# Fitting a minibinder to a site of mixed charge and hydrophobicity

The site on this bacterial carboxymuconolactone decarboxylase-like domain-containing protein posed a problem of mixed chemistry. Its largely helical surface set alanines, methionine and branched hydrophobic side chains among acidic residues and an arginine. A binder had to cover the nonpolar parts without stripping water from charges that it could not partner.

The target sequence was: MSYDIDEEKMAAGAAIVEKLGLLSKANPSLGDDLRAHTLQALFGTIWTRDGLELQQRSLITLTTLIALNREHELVLHFRGARNLGIDRATIEEVILHVAHYAGWPVAITASGVLDTVWKEMDEEMTQ

The starting minibinder, 93 residues long, was: DDDDDSDEDLEEAQRLFLRFLMFLLFDGIDSYRDLFREFARDLAAKIGRDNARDIVRALRGIVRDAERRARRNGRFAFEETLAQFRAYRDSVR

Structure prediction before any mutation:
Amino acid sequence: MSYDIDEEKMAAGAAIVEKLGLLSKANPSLGDDLRAHTLQALFGTIWTRDGLELQQRSLITLTTLIALNREHELVLHFRGARNLGIDRATIEEVILHVAHYAGWPVAITASGVLDTVWKEMDEEMTQ
Amino acid sequence: DDDDDSDEDLEEAQRLFLRFLMFLLFDGIDSYRDLFREFARDLAAKIGRDNARDIVRALRGIVRDAERRARRNGRFAFEETLAQFRAYRDSVR
Repeated sequence: MSYDIDEEKMAAGAAIVEKLGLLSKANPSLGDDLRAHTLQALFGTIWTRDGLELQQRSLITLTTLIALNREHELVLHFRGARNLGIDRATIEEVILHVAHYAGWPVAITASGVLDTVWKEMDEEMTQ
Repeated sequence: DDDDDSDEDLEEAQRLFLRFLMFLLFDGIDSYRDLFREFARDLAAKIGRDNARDIVRALRGIVRDAERRARRNGRFAFEETLAQFRAYRDSVR
């Protein structure tokens, strides 16, 4: 069963994905419906609402992923945050804040992922 | 061949091609050969090999250009590729 394809929502979602620079990783278990909902509903409909700025949405996403200890998704969204112009110092403030609400182990993990992502992105800029 | 049958074929091609672009966006440009082959097979299965032939040839050109641009620019340009598909769609209606 195919999820309904809405060309305009797909295009809007793709524009957000491009702006965040979310690089695809091989994920053979994702089905058509999850991809369509991610592109059209999440990025095409939620991320395009004018009630929050893109940077604010990125920080909300980061706090959620940190609190839930979602390391793989943190890699993508730390990159996205940098691509939106959010500096490392701001993200470090988020990690410190979340440590006091969600616990120190998830914050320590997030700090390590941030360091790896920032080093990787810095290296990409020199190549 | 009346206009309704040709429009149905093009509508099916659009649906499958949009799904192909969605998969390409998620899976990355390195997957484009396998994903396009699957698209072409699925289209031929749905509208017949002869009816799919010219559509697949035109869209292969568009996707090849998109792959070239993605390699050069480091990212897949979804909106530009979709615009090329829309131009093709308009040219054959």

All structures and binding effects described here came from computation, and none was measured in an experiment. Each step was made on the best design so far, called the template. At the start, the binder met the target mainly through its first and fourth helices.

## 1. Leu24 to Val

Replacing binder Leu24 with Val left predicted affinity about the same. Neither side chain made steady contact with the target from this position in helix 1, so there was probably little to gain or lose. The template kept Leu24.

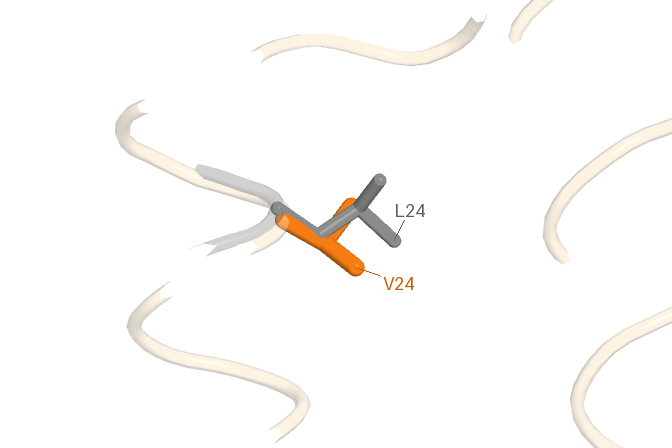
Binder Leu24 to Val, with the old side chain gray and the new one orange; target residues, blue in close-ups, are too distant to appear here. Only one of the repeated predictions is pictured each time, with dashes for its possible hydrogen bonds; the discussion ignores those that don't recur across predictions.

## 2. Leu18 to Ile

Changing binder Leu18 to Ile gave a poorer predicted binder, which was set aside. The leucine had rested against target Ile5, Glu7 and Met10, whereas the variant could not be placed reliably. Isoleucine is similarly hydrophobic but branches nearer the backbone, suggesting that shape or helix preference mattered here.

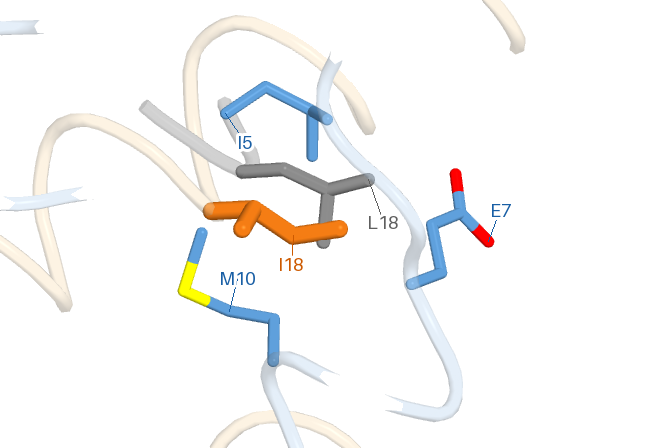
Binder Leu18 to Ile, beside target Ile5, Glu7 and Met10.

## 3. Gly28 to Phe

With binder Gly28 changed to Phe, the design ranked far lower, and glycine stayed. This loop residue had no steady target contact and the variant's placement was uncertain, so contacts did not explain the result. The loop may have needed glycine's backbone freedom or lacked room for a ring.

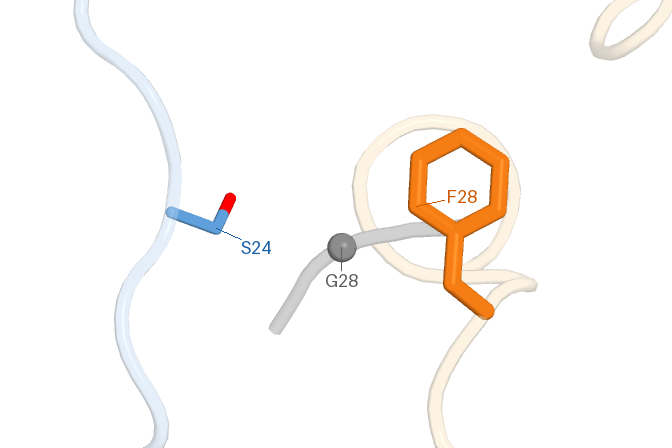
Binder Gly28 to Phe near target Ser24, with the variant laid onto the template's pose.

## 4. Leu18 to His

Predicted affinity fell when binder Leu18 became His, so the template was unchanged. No dependable binding arrangement emerged. A flat, polar imidazole was plausibly a poor substitute for leucine's aliphatic surface against target Ile5 and Met10.

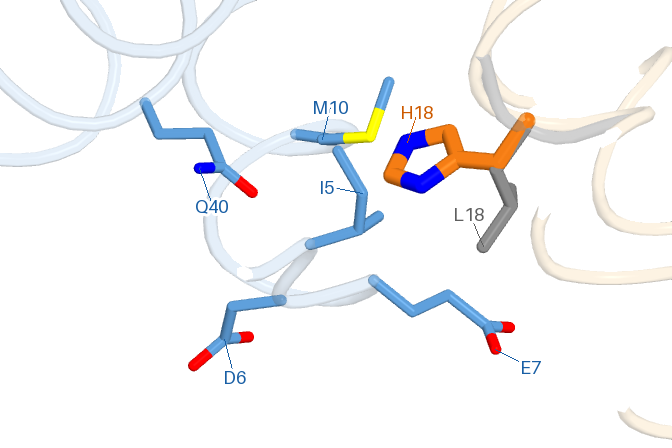
Binder Leu18 to His, superposed on the template's pose, with target Ile5, Asp6, Glu7, Met10 and Gln40.

## 5. Leu25 to Ser

The replacement of binder Leu25 with Ser made the design less likely to bind, by the model, and was dropped. Leucine had covered a nonpolar patch formed by target Ala14, Val17 and Leu39. The variant's geometry was uncertain, but serine was probably too small and polar to do that job.

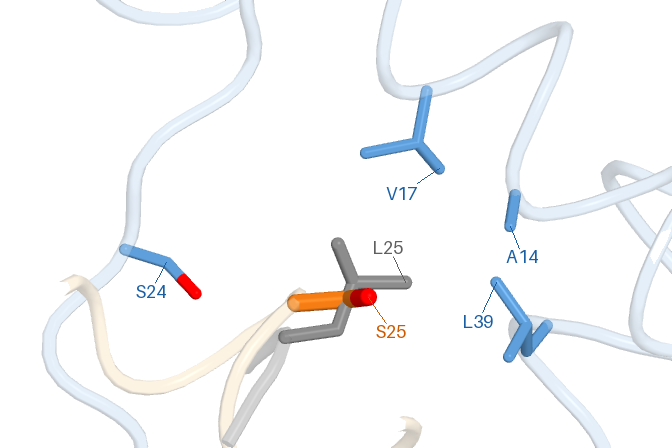
Binder Leu25 to Ser, with target Ala14, Val17, Ser24 and Leu39.

## 6. Met22 to Tyr

Binder Met22 to Tyr produced what was expected to be a weaker binder, and methionine remained. It had lain against target Arg35, Ala36 and Leu39, while the tyrosine variant had no well-defined position. A rigid ring may not have fitted where a flexible chain could follow the surface.

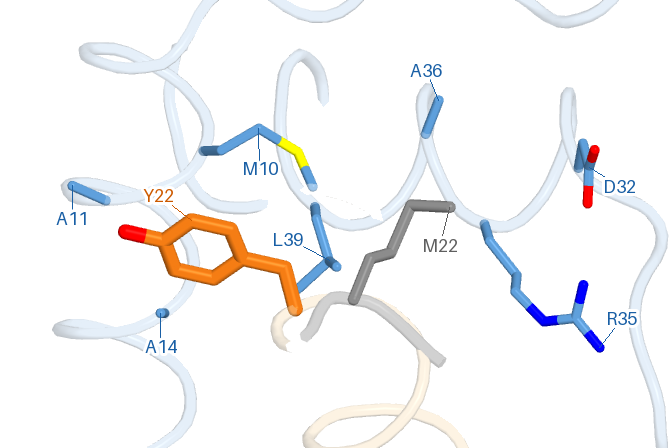
Binder Met22 to Tyr, among target residues including Met10, Asp32, Arg35, Ala36 and Leu39.

## 7. Leu24 to Lys and Asp27 to Gly

Together, binder Leu24 to Lys and Asp27 to Gly ranked lower, and neither was kept. Asp27 had formed a salt bridge with target Arg35, while Leu24 had no steady partner on the target. The new complex was too uncertain to interpret. Removing the carboxylate, loosening the helix with glycine or introducing lysine's charge could each have contributed.

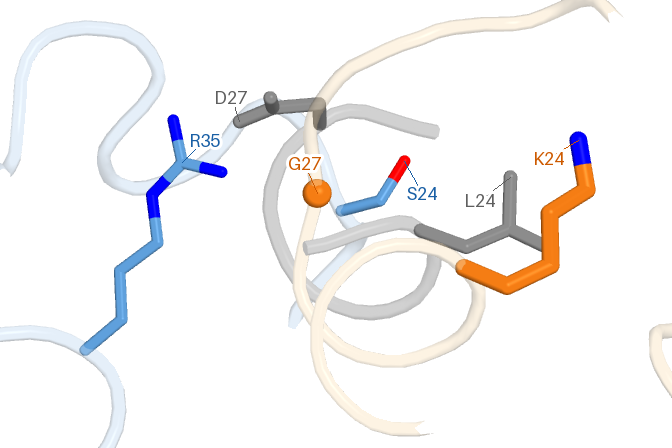
Binder Leu24 to Lys and Asp27 to Gly, with target Ser24 and Arg35.

## 8. Leu82 to Lys

Changing binder Leu82 to Lys lowered predicted affinity sharply, and the template stood. From helix 4, leucine had only grazed target Glu7 and Ala11, which hardly accounted for so large an effect, and the variant could not be positioned with confidence. Perhaps leucine supported the binder's own fold, or the position was too enclosed for a charge.

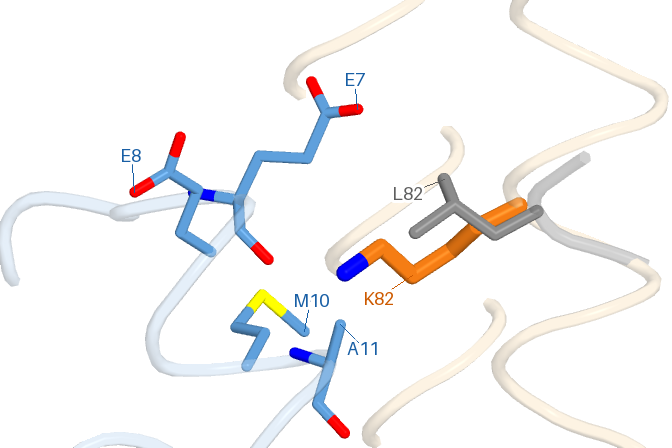
Binder Leu82 to Lys, overlaid on the template's pose, with target Glu7, Glu8, Met10 and Ala11.

## 9. Phe23 to Asn

Changing binder Phe23 to Asn raised predicted affinity sharply. The ring had leaned against target Asp32 and Arg35, and asparagine instead hydrogen-bonded to both. Neighbouring binder Met22 also gained contact with target Asp32. The likely explanation was that an amide, which both donates and accepts hydrogen bonds, satisfied charged groups that the ring had merely covered. This variant became the template.

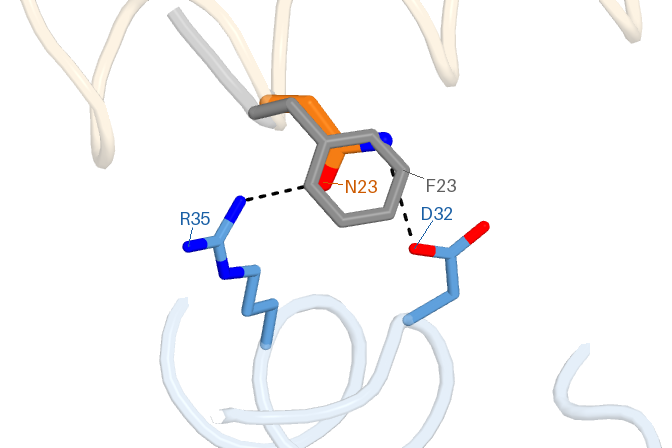
Binder Phe23 to Asn, beside target Asp32 and Arg35.

## 10. Ala77 to Ser

Binder Ala77 to Ser gave a better predicted binder and was carried forward. The loop alanine had made no steady target contact, and serine only brushed target Glu18. Elsewhere, binder Gln14 gained a hydrogen bond to target Glu7, while binder Leu18 lost contact with target Met10. The benefit may therefore have come from a small shift in how the binder sat, more than from the hydroxyl's own contact.

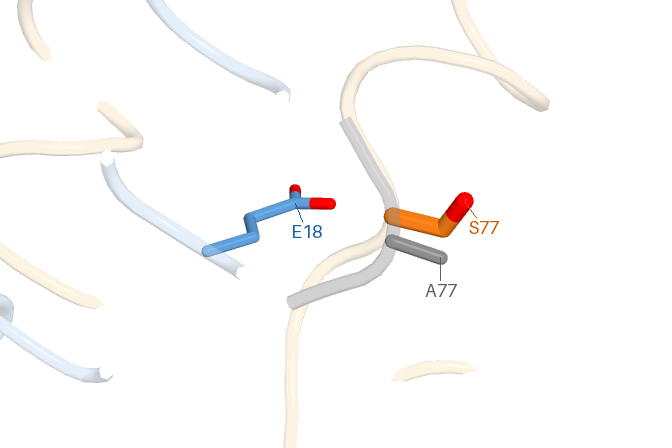
Binder Ala77 to Ser, near target Glu18.

## 11. Arg15 to Lys

The ranking hardly moved when binder Arg15 became Lys, and arginine was retained. Both side chains just reached target Ile5, and a new contact between binder Arg19 and target Met1 brought no evident advantage. This seemingly peripheral position accepted either long, positive side chain.

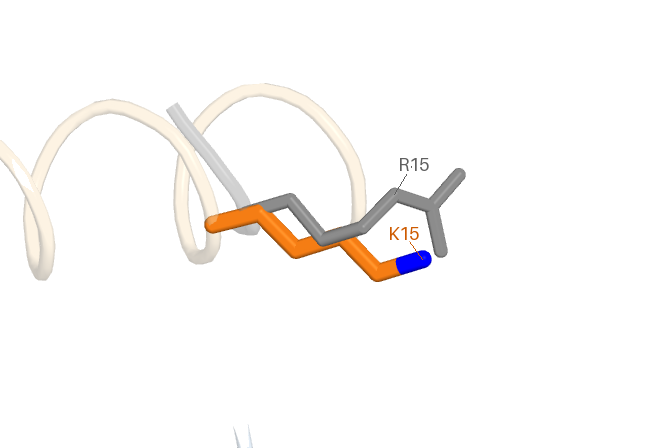
Binder Arg15 to Lys, with no target residue near enough to be drawn.

## 12. Phe26 to Trp

With binder Phe26 changed to Trp, predicted affinity held about level. Phenylalanine had contacted target Leu30, Arg35 and Thr38. Tryptophan kept these, added target Leu23, Ala26 and Leu39, and hydrogen-bonded to the backbone of target Asn27. However, the bond from binder Gln14 to target Glu7 disappeared, possibly offsetting the broader coverage. The template kept Phe26.

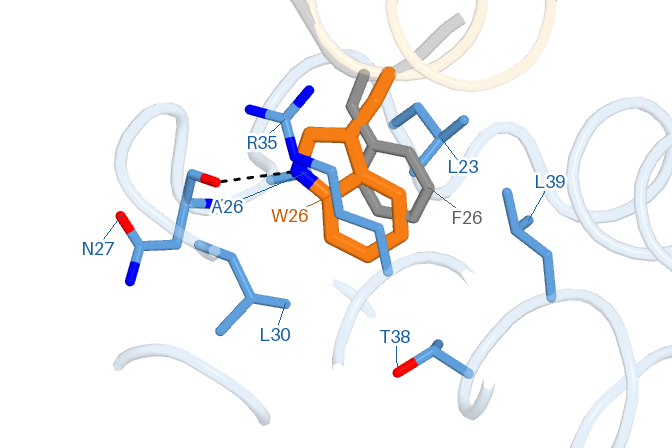
Binder Phe26 to Trp, with target Leu23, Ala26, Asn27, Leu30, Arg35, Thr38 and Leu39.

## 13. Met22 to Ala and Phe78 to Ser

Combining binder Met22 to Ala with Phe78 to Ser made a far poorer predicted binder, which was discarded. Methionine had spanned target Met10, Asp32, Arg35, Ala36 and Leu39, whereas alanine only skimmed Met10 and Leu39. Serine exchanged the ring's packing against target Met10, Ala11 and Ala14 for hydrogen bonds to target Glu18. Those bonds, and a new contact from binder Leu21 to target Met10, apparently could not repay the lost nonpolar burial. This step did not separate the two replacements.

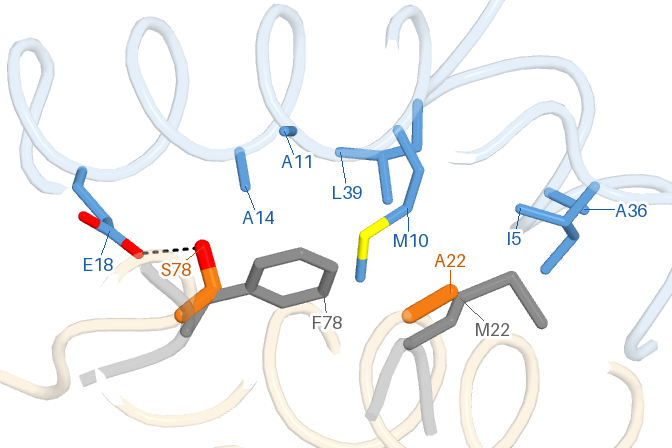
Binder Met22 to Ala and Phe78 to Ser, with target residues including Met10, Ala14, Glu18 and Leu39.

## 14. Arg86 to Tyr

Binder Arg86 to Tyr ranked lower and was not adopted. Tyrosine still lay against target Glu7, but offered a hydrogen bond in place of arginine's salt bridge. Binder Arg89 also lost its salt bridge to that glutamate, although binder Leu18 regained target Met10. Charge pairing seemed to suit this part of helix 4 better than a neutral donor did.

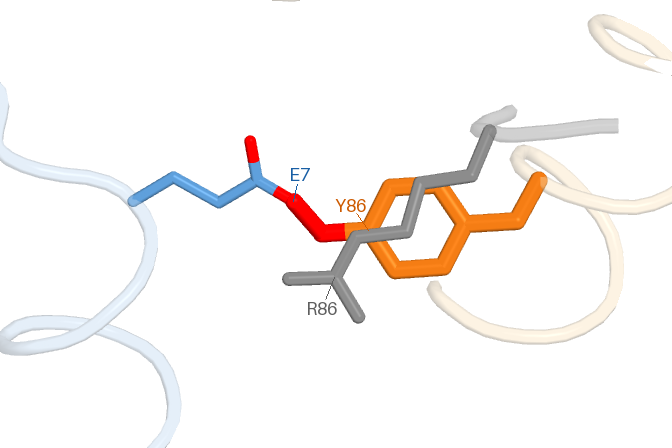
Binder Arg86 to Tyr, beside target Glu7.

## 15. Leu25 to Phe and Glu79 to Leu

The design carrying binder Leu25 to Phe and Glu79 to Leu was expected to be a stronger binder, and became the template. Phenylalanine preserved leucine's contacts with target Ala14, Leu23 and Leu39 and extended to Val17 and Glu18. Binder Leu79 settled against target Ala11 and Ala15, where glutamate had made no steady contact, while binder Met22 lost target Leu39. Wider hydrophobic coverage probably helped, though neither replacement could be credited alone.

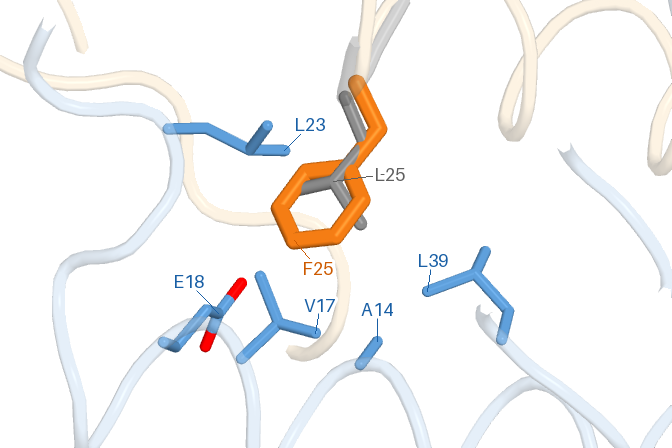
Binder Leu25 to Phe, with target Ala14, Val17, Glu18, Leu23 and Leu39.

## 16. Leu18 to Ser

After binder Leu18 was changed to Ser, the design was much less likely to bind, by the model, so leucine stayed. Leucine had nestled against target Ile5 and Glu7; serine still met Ile5 and hydrogen-bonded to Glu7. Farther away, binder Phe78 gained target Ala11 but lost its backbone hydrogen bond to target Glu18, and binder Leu79 lost target Ala15. Taken with the Ile and His variants, this suggested that leucine's particular nonpolar shape helped seat the binder.

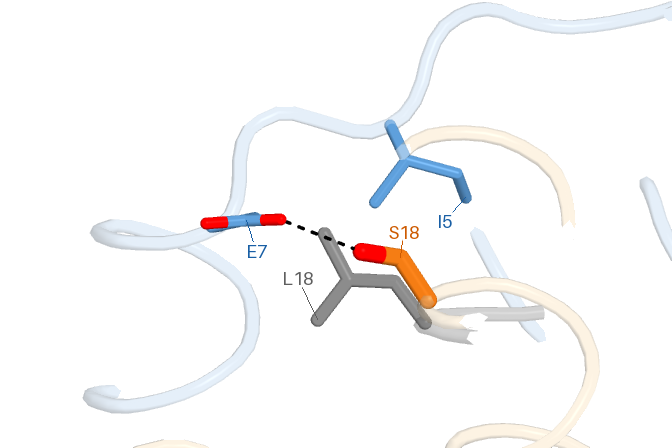
Binder Leu18 to Ser, beside target Ile5 and Glu7.

## 17. Met22 to Ala

On its own, binder Met22 to Ala caused a large fall in predicted affinity and was rejected. Packing against target Met10, Asp32, Arg35 and Ala36 gave way to a faint touch on Leu39. Binder Arg19 gained contact with target Ile5 and a salt bridge to target Asp33, and binder Asn23 pressed against target Arg35, but these did not compensate. Alanine presumably left a central gap. That could have sufficed to explain step 13, leaving the cost of Phe78 to Ser unknown.

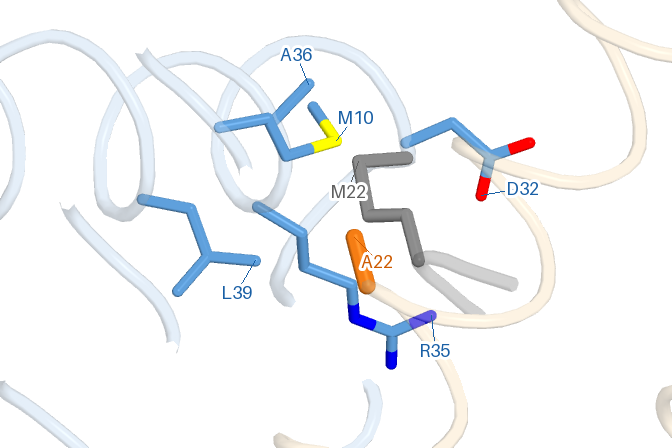
Binder Met22 to Ala, with target Met10, Asp32, Arg35, Ala36 and Leu39.

## What the predictions favored

The best design came from step 15 and carried Phe23 to Asn, Leu25 to Phe, Ala77 to Ser and Glu79 to Leu. It ranked far higher than the start, with a confidently predicted interface.

Its sequence was: DDDDDSDEDLEEAQRLFLRFLMNLFFDGIDSYRDLFREFARDLAAKIGRDNARDIVRALRGIVRDAERRARRNGRFSFLETLAQFRAYRDSVR

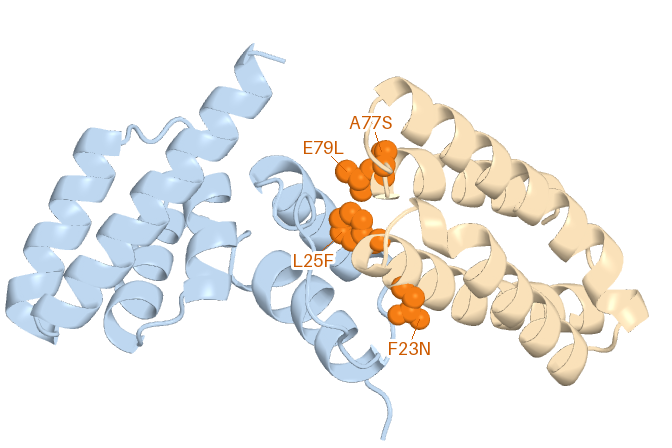
The whole final complex, with the target pale blue, the binder pale orange and side chains that differ from the start as orange spheres.

Along binder helix 1, the predictions favored leucine at 18, flexible methionine at 22, a large hydrophobic residue at 25 and either Phe or Trp at 26. On helix 4, binder Phe78, Leu79 and Leu82 covered the target's alanine-rich helix, although Leu79 was assessed only alongside Phe25. Target charges were best met by polar partners: binder Asn23 for target Asp32 and Arg35, flanked by salt bridges from binder Arg19 and Asp27, and binder Arg86 and Arg89 for target Glu7. In the binder's loops, Gly28 and Ser77 were preferred despite little direct contact.

The predictions argued against Ile, His or Ser at binder position 18, a tiny side chain or a bulky ring at 22, and a small polar one at 25. They also disfavored phenylalanine at 23 or 28, lysine at 82, and trading the charge at 86 for tyrosine.